Side-chain swaps in an antibody against Pam3 gp18

The target is the cyanophage baseplate Pam3 plug gp18 domain-containing protein.

Target sequence: MNVFTITDHADQQFGTIINGSRVSLRLRYNPSNDRWSFDLSLDDKPVLQGRRVVTGIDLLAPFEFGIGVMFAAAVKPGSVPDRDALPEGNVRFYHATQEEVDAAISA

Starting antibody Fv, numbered sequentially along each chain: VH: QVQLVQSGAEVKKPGASVKVSCKAFGYTFTDYFIHWVRQAPGQGLEWVGWIDPKDGDTRYAQKFQGRVTMTRDTSISTAYMELSRLRSDDTAVYYCARTLRILPTVFDSWGQGTMVTVSS VL: DIQMTQSPSSVSASVGDRVTIACQASQYIDIYLNWYQQRPGKAPQLLIYAADRLYSGVPSRFSGSGSGTDFTLTINSLQPEDFATYYCQQLGSSTLTFGGGTKLEIK

Predicted starting complex, target first:
Amino acid sequence: MNVFTITDHADQQFGTIINGSRVSLRLRYNPSNDRWSFDLSLDDKPVLQGRRVVTGIDLLAPFEFGIGVMFAAAVKPGSVPDRDALPEGNVRFYHATQEEVDAAISA
Amino acid sequence: QVQLVQSGAEVKKPGASVKVSCKAFGYTFTDYFIHWVRQAPGQGLEWVGWIDPKDGDTRYAQKFQGRVTMTRDTSISTAYMELSRLRSDDTAVYYCARTLRILPTVFDSWGQGTMVTVSS
Amino acid sequence: DIQMTQSPSSVSASVGDRVTIACQASQYIDIYLNWYQQRPGKAPQLLIYAADRLYSGVPSRFSGSGSGTDFTLTINSLQPEDFATYYCQQLGSSTLTFGGGTKLEIK
Repeated sequence: MNVFTITDHADQQFGTIINGSRVSLRLRYNPSNDRWSFDLSLDDKPVLQGRRVVTGIDLLAPFEFGIGVMFAAAVKPGSVPDRDALPEGNVRFYHATQEEVDAAISA
Repeated sequence: QVQLVQSGAEVKKPGASVKVSCKAFGYTFTDYFIHWVRQAPGQGLEWVGWIDPKDGDTRYAQKFQGRVTMTRDTSISTAYMELSRLRSDDTAVYYCARTLRILPTVFDSWGQGTMVTVSS
Repeated sequence: DIQMTQSPSSVSASVGDRVTIACQASQYIDIYLNWYQQRPGKAPQLLIYAADRLYSGVPSRFSGSGSGTDFTLTINSLQPEDFATYYCQQLGSSTLTFGGGTKLEIK
């Protein structure tokens, strides 16, 4: 599993290579509802915009992009991905293969 | 195989303290959070707090802040909840339950409950 | 703390009926809501997590819906074993709270 490094900037962009594709994420904080969303680009083409960051589910599951699983997970129970939780690391944003997630759940 | 076994029923007077234990079997104790939830007779469920057995970190519901202490002993895979300055409205069954570290929304095992009765 | 208002407080129904139970949060909690079943003298058991995700081994006659502040548990075609008390629980803050419960009784 890989953990994305989240800075304390309310609008940030970062990228990686997954299965030979350039994957770019733009993570944005909305102060009116105290939540984060992300945009996803594959090989510089936008494929997803405004996907809300929530914990406990695969955020990519309905789209079948072929780049595995992206999910948020609280380090301690009850933490939600609010303004400070992601930059402070109380909620972590992951990329993993489905196999890695399945192994972690069954452990 | 996974099991949480709690200490036996307690009868206490107002002003006393009670310490309830929750011993874990069949899994790696430090890989799961332990929550405490209580239920007064004929009433609903009320979350008391959690402990992380790995580092001893805790979080308590505001109602119990200052009266509850949660601890653990990893050498015997046991979590504890101590409630002080007991009142009659603390009479309840106290449950422990575990959640996964990476999916903390899944309460997949509960203890059998410990009845604590506070009466004058 | 986030208040969870659950309705109705009790319902009488017959085997084969459809029952709907509502839960309302005092603040926005996104999808961070679980549903539990509790039989008399037993610990609660998880039915639904993340508002609408059926927990492993739970019969498909149970379903959840909602997001934000308004949530619903639906039981289709009630069975004798479904007569129990049902609780919602929010996980959208650093403290967790339960609804007051809905007792489902046989008519």

All structures and changes in binding here are computed predictions, and none has been checked by experiment.

Problem: What does heavy-chain D57L, in CDR-H2, do to the starting design?

Solution: The predicted effect is negative, so the start remains the incumbent, the best design so far. The aspartate forms a salt bridge with target K76, which leucine cannot do. That loss may be why the mutant cannot be placed reliably on the target.

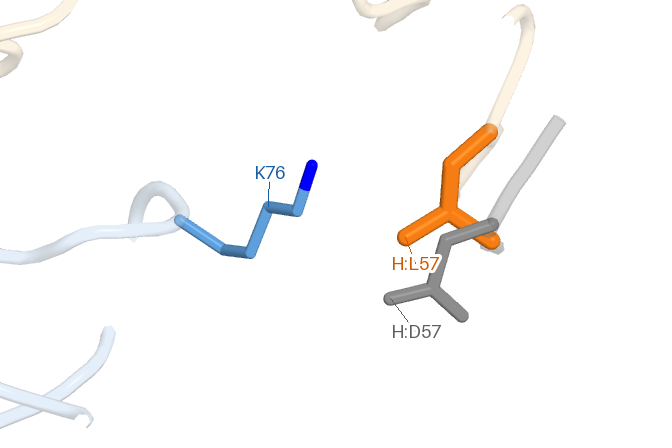
Heavy-chain D57L beside target K76, with the old side chain gray, the new one orange and the target's residues blue. These views use one predicted model apiece and draw its polar contacts as dashes; the text goes by what most predictions agree on, which may be fewer bonds.

Problem: How does heavy-chain L100R, in CDR-H3, fare?

Solution: Its predicted effect is positive, and it becomes the incumbent. Leucine only grazes target I105, whereas arginine lies against target A104, I105 and A107 and hydrogen-bonds to their backbone. A long hydrogen-bond donor seems to suit the exposed oxygens where the target's last helix ends.

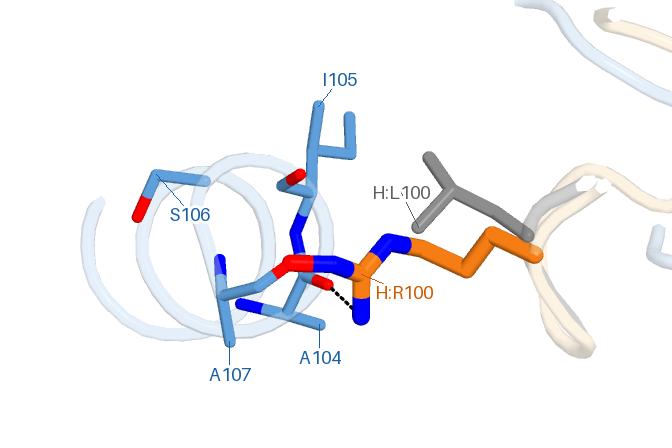
Heavy-chain L100R with target A104, I105, S106 and A107.

Problem: What follows from heavy-chain L103G, in the same loop?

Solution: The predicted effect is positive, and the swap is kept. Leucine rests against target G56, F71 and I105, while glycine makes little contact, and heavy-chain R100 loses its hydrogen bonds to target A104 and A107. Heavy-chain D57 moves against target K76, but the contacts hardly explain the gain. Glycine may relieve crowding or let the loop bend more easily.

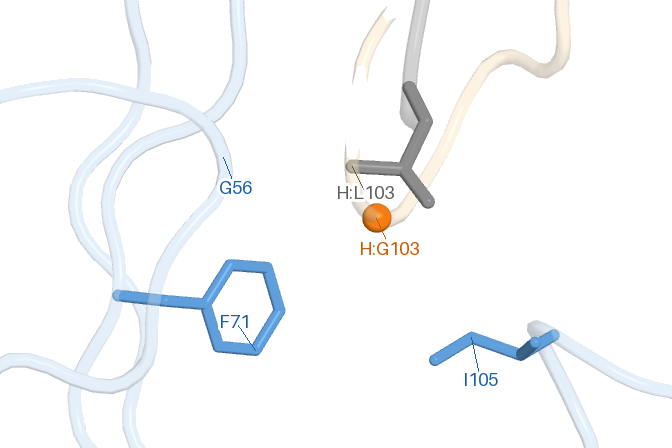
Heavy-chain L103G with target G56, F71 and I105.

Problem: What happens with heavy-chain W50I, in CDR-H2?

Solution: The predicted effect is strongly negative, and the incumbent stays. Tryptophan lies against target K76 and P77, and with isoleucine no dependable binding arrangement emerges. A broad ring probably gives this target loop a surface that a short, branched side chain cannot.

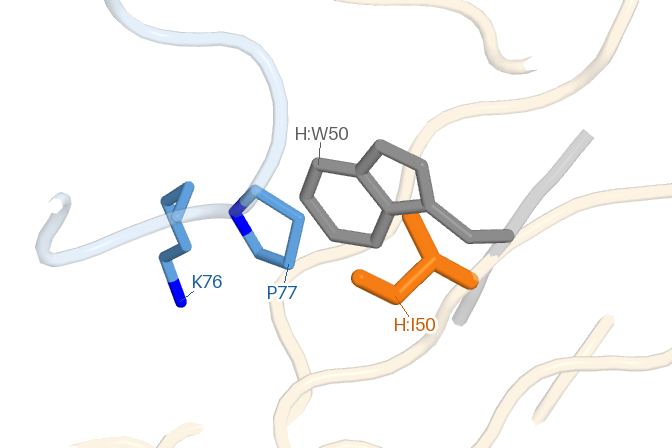
Heavy-chain W50I with target K76 and P77.

Problem: What comes of heavy-chain Y32N/R101I, in CDR-H1 and CDR-H3, together with light-chain A50L, in CDR-L2?

Solution: With a strongly positive predicted effect, this mutant takes over as incumbent. Light-chain A50 only brushes target I57, whereas leucine makes hydrophobic contact with target V54. Heavy-chain position 101 stays in faint contact with target A73 and A74 but sheds a positive charge, which in the starting design lies near target K76. Heavy-chain N32 gives up the tyrosine's hydrogen bond to the backbone of target A107. Better packing and less repulsion may outweigh that loss, though no swap can be credited alone.

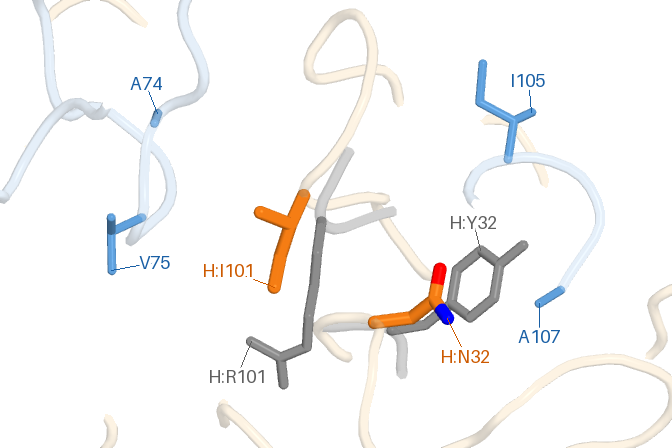
Heavy-chain Y32N/R101I with target A74, V75, I105 and A107.

Problem: How does heavy-chain D52F, in CDR-H2, compare with the incumbent?

Solution: The predicted effect is about neutral, and the swap is not adopted. Phenylalanine finds no lasting contact, and the salt bridges from heavy-chain D52 and D55 to target K76 disappear. They seem dispensable here, perhaps because heavy-chain D57 still pairs with the lysine.

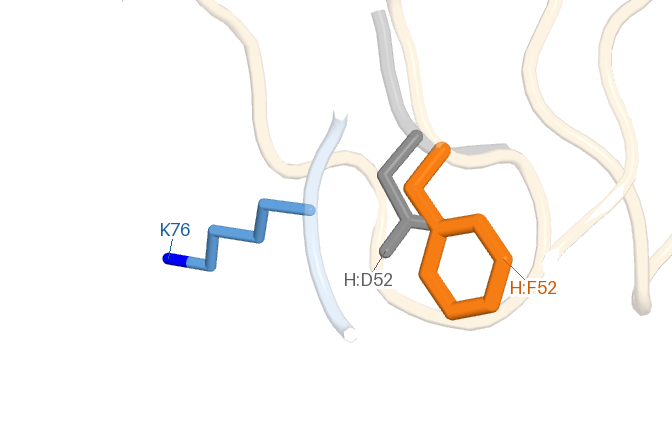
Heavy-chain D52F with target K76.

Problem: What about heavy-chain R100K/I102V, in CDR-H3, plus light-chain L96F, in CDR-L3?

Solution: Together they have a negative predicted effect and are dropped. Lysine still touches target I105 but lacks arginine's hydrogen bond to its backbone. Valine keeps isoleucine's contacts with target F71 and A104. Phenylalanine reaches target G78 as well as P77, while heavy-chain H35 loses touch with that proline. The missing bond or the altered fit around the proline could be responsible, but the swaps are not tested separately.

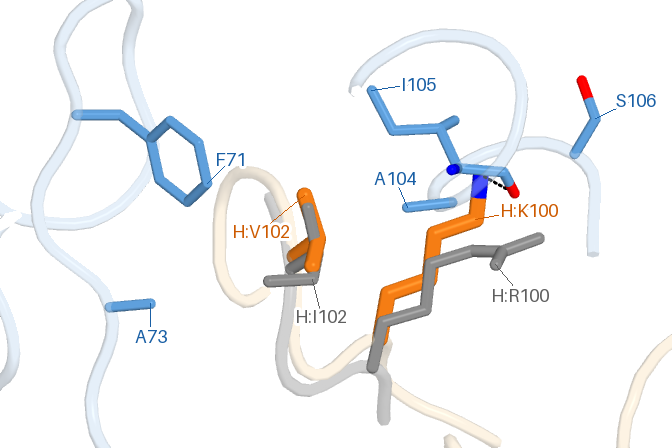
Heavy-chain R100K/I102V with target F71, A73, A104, I105 and S106.

Problem: What does heavy-chain P104S, in CDR-H3, do?

Solution: The predicted effect is strongly negative. Proline sits against target G56, which serine scarcely reaches, and light-chain L96 loses its contact with target P77. The rigid proline ring may hold the loop in a shape that neighbouring contacts depend on.

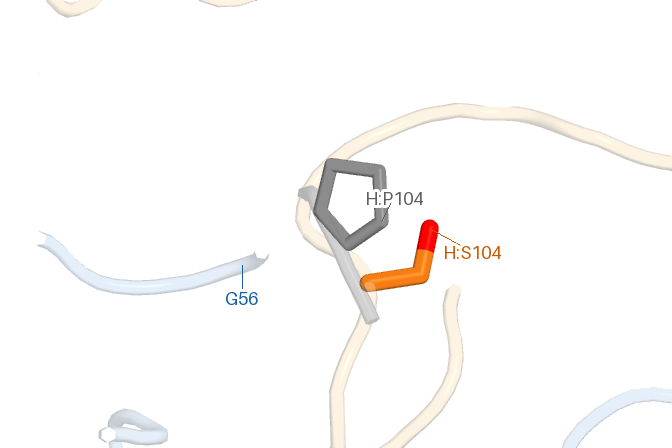
Heavy-chain P104S with target G56.

Problem: How does heavy-chain P104I fare at the same position?

Solution: It too is strongly negative in the prediction, so proline stays. Isoleucine contacts target T55 and G56, and heavy-chain G103 gains a backbone hydrogen bond with target A74. However, heavy-chain R100 loses its bond to target I105, light-chain L96 leaves target P77, and light-chain R53 nears the like charge of target R51. Hydrophobic bulk apparently cannot replace proline's geometry.

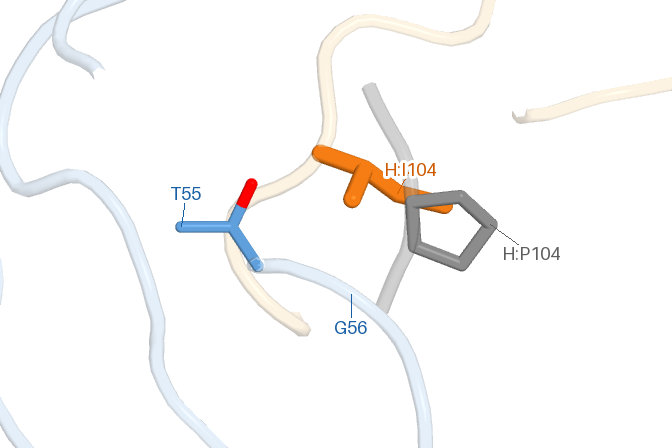
Heavy-chain P104I with target T55 and G56.

Problem: What results from heavy-chain F33Y, in CDR-H1, with light-chain Y32M/L91N, in CDR-L1 and CDR-L3?

Solution: The predicted effect is strongly negative, and the mutant's placement is uncertain. In the incumbent, heavy-chain F33 meets target K76 and P77, while light-chain L91 skims target G78 and V80. Light-chain Y32 lies against target V54 and V80 and hydrogen-bonds to the backbone of target T55. Losing that tyrosine is a plausible cause, though the other swaps may contribute.

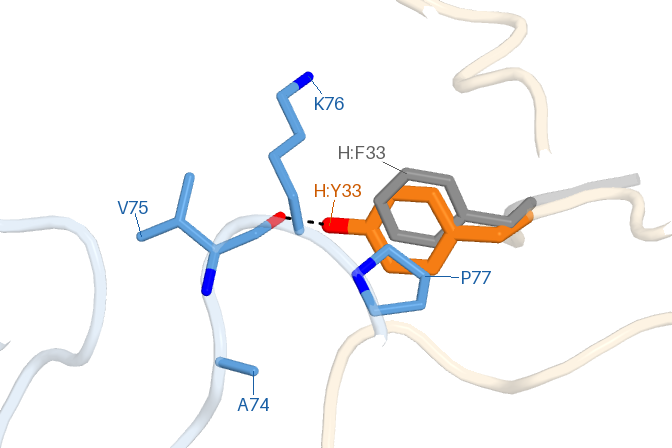
Heavy-chain F33Y with target A74, V75, K76 and P77.

Problem: What is the effect of heavy-chain G103E, in CDR-H3?

Solution: It is predicted to be strongly negative. Glutamate, like glycine, hardly meets target G56, but nearby contacts give way: the heavy-chain R100 hydrogen bond to target I105, heavy-chain P104 against target G56, and light-chain L96 against target P77. Since glycine also outperforms leucine, the loop probably has little tolerance for a sizeable side chain here.

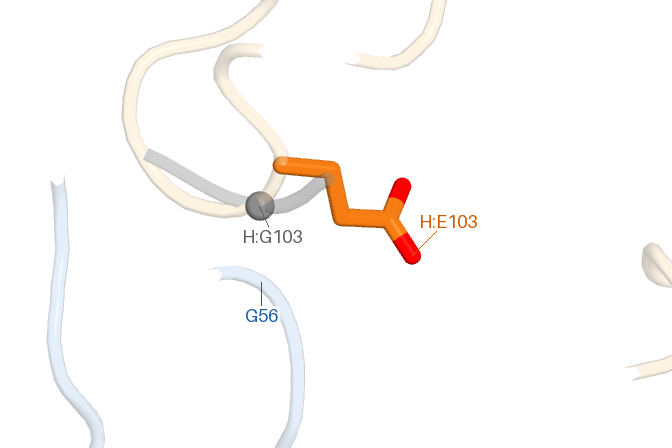
Heavy-chain G103E with target G56.

Problem: Where does heavy-chain D57Y, in CDR-H2, stand against the incumbent?

Solution: The predicted effect is strongly negative. The salt bridge to target K76 is replaced by a glancing contact, and heavy-chain R100 loses its hydrogen bond to target I105. With both leucine and tyrosine falling short, the negative charge is probably what matters at this position.

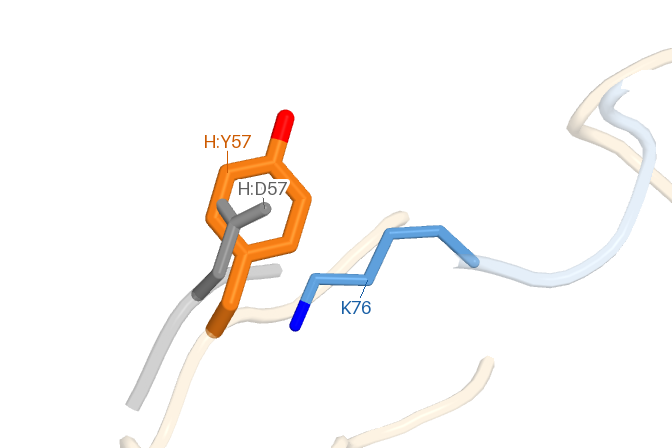
Heavy-chain D57Y with target K76.

Problem: What happens with light-chain D30P, in CDR-L1?

Solution: This swap has a strongly negative predicted effect. Aspartate forms salt bridges with R35 and R52 on the target's strands, whereas proline holds no consistent contact. Light-chain L96 also parts from target P77. Lost charge pairing is the likely cause, although proline may distort the loop as well.

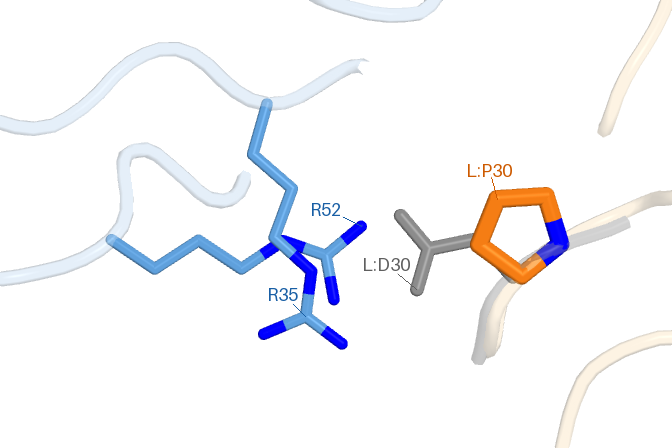
Light-chain D30P with target R35 and R52.

Problem: What does light-chain Y32V, also in CDR-L1, bring?

Solution: The predicted effect is strongly negative, with no trustworthy model of the complex. Valine is probably too short to span target V54 and V80 as tyrosine does, and it has no hydroxyl to offer the backbone of target T55.

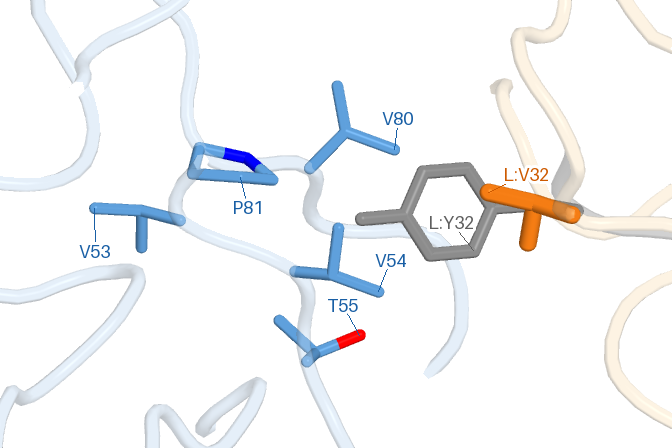
Light-chain Y32V, laid onto the earlier design's pose, with target V53, V54, T55, V80 and P81.

Problem: How does heavy-chain W50E, in CDR-H2, turn out?

Solution: The prediction is strongly negative, and how the mutant would sit is unclear. Glutamate could in principle pair with target K76, but the swap removes the ring that supports both that lysine and target P77. Taken with the isoleucine result, this suggests a need for a large aromatic surface.

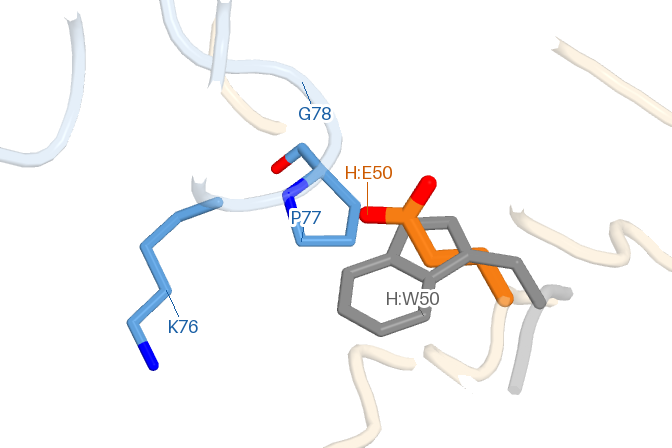
Heavy-chain W50E with target K76, P77 and G78.

Problem: What comes of light-chain S94M, in CDR-L3?

Solution: Predicted binding is essentially unchanged, and the incumbent stays. Serine lightly touches target P77 and G78, while methionine settles against target K76 and G78. Heavy-chain R100 meanwhile loses its hydrogen bond to target I105, so gain and loss may cancel.

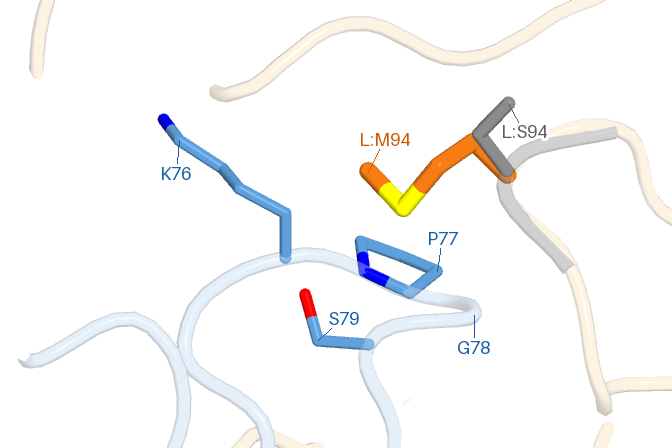
Light-chain S94M with target K76, P77, G78 and S79.

Problem: What about heavy-chain Y27V, in CDR-H1?

Solution: The predicted effect is roughly neutral, and the swap is not kept. Either side chain only grazes target A107, so this position seems to contribute little to the interface.

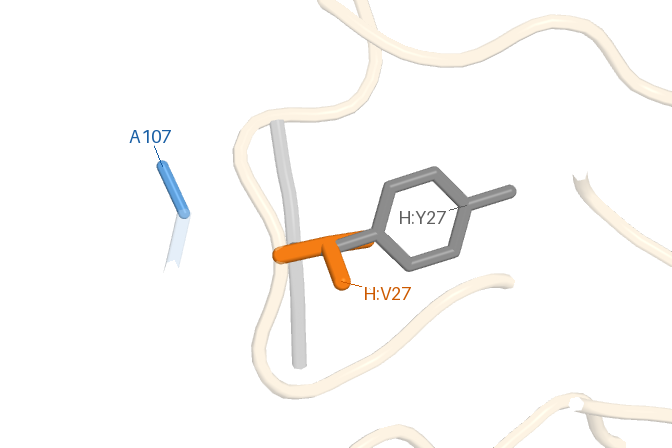
Heavy-chain Y27V with target A107.

Problem: How does heavy-chain W50E/G103S, in CDR-H2 and CDR-H3, fare alongside light-chain Y32I, in CDR-L1?

Solution: The predicted effect is strongly negative, and no convincing complex emerges. The mutant lacks both the tryptophan against target K76 and P77 and the tyrosine against target V54 and V80. Replacing either ring alone is already costly in the predictions, so nothing can be concluded about the serine, which replaces the glycine near target G56.

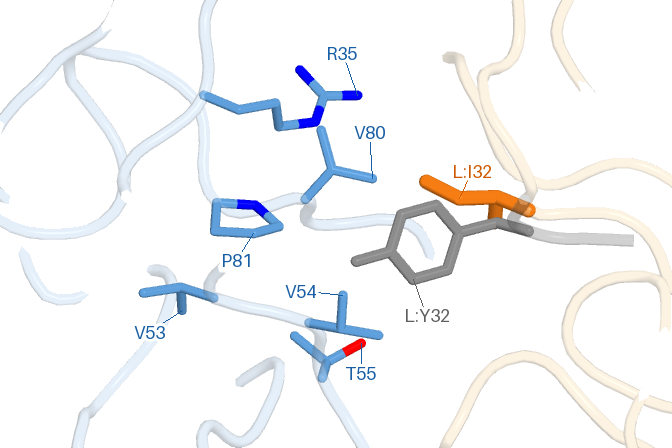
Light-chain Y32I, laid onto the earlier design's pose, with target R35, V53, V54, T55, V80 and P81.

The best design overall carries heavy-chain Y32N/L100R/R101I/L103G and light-chain A50L. Their combined predicted effect relative to the start is strongly positive, and the interface is modelled with confidence.

Final sequence: VH: QVQLVQSGAEVKKPGASVKVSCKAFGYTFTDNFIHWVRQAPGQGLEWVGWIDPKDGDTRYAQKFQGRVTMTRDTSISTAYMELSRLRSDDTAVYYCARTRIIGPTVFDSWGQGTMVTVSS VL: DIQMTQSPSSVSASVGDRVTIACQASQYIDIYLNWYQQRPGKAPQLLIYLADRLYSGVPSRFSGSGSGTDFTLTINSLQPEDFATYYCQQLGSSTLTFGGGTKLEIK

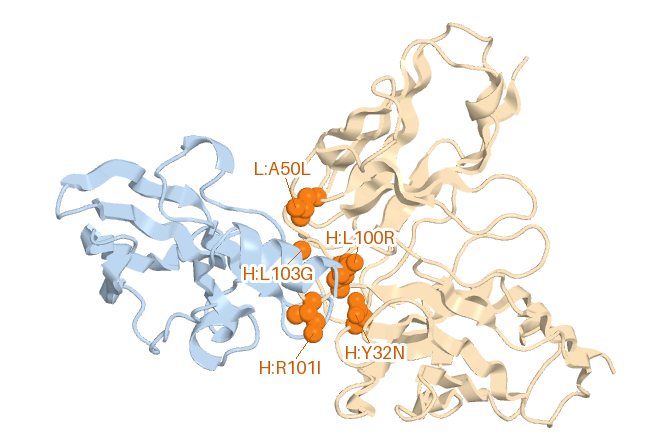
The whole final complex, with the target pale blue, the binder pale orange and the side chains that differ from the start as orange spheres.

Around target K76 and P77, the predictions favor aromatic surface and a well-placed negative charge. Heavy-chain W50 and D57 supply these, with further contact from heavy-chain F33 and H35 and light-chain L96, while the heavy-chain D52 and D55 salt bridges appear less important. Target R35 and R52 call for an acidic partner at light-chain D30. The patch of target V54, T55 and V80 suits a ring that can also hydrogen-bond, light-chain Y32, flanked by the hydrophobic light-chain I31 and L50.

In heavy-chain CDR-H3, the predictions favor arginine at 100 to bond to the end of the target's last helix, glycine at 103 and proline at 104. Nonpolar I101 and I102 accompany them, though neither is tested alone. The changes to avoid are removing the ring of heavy-chain W50 or light-chain Y32, neutralizing heavy-chain D57 or light-chain D30, adding bulk at heavy-chain G103, and replacing heavy-chain P104, even with a residue that touches more of the target.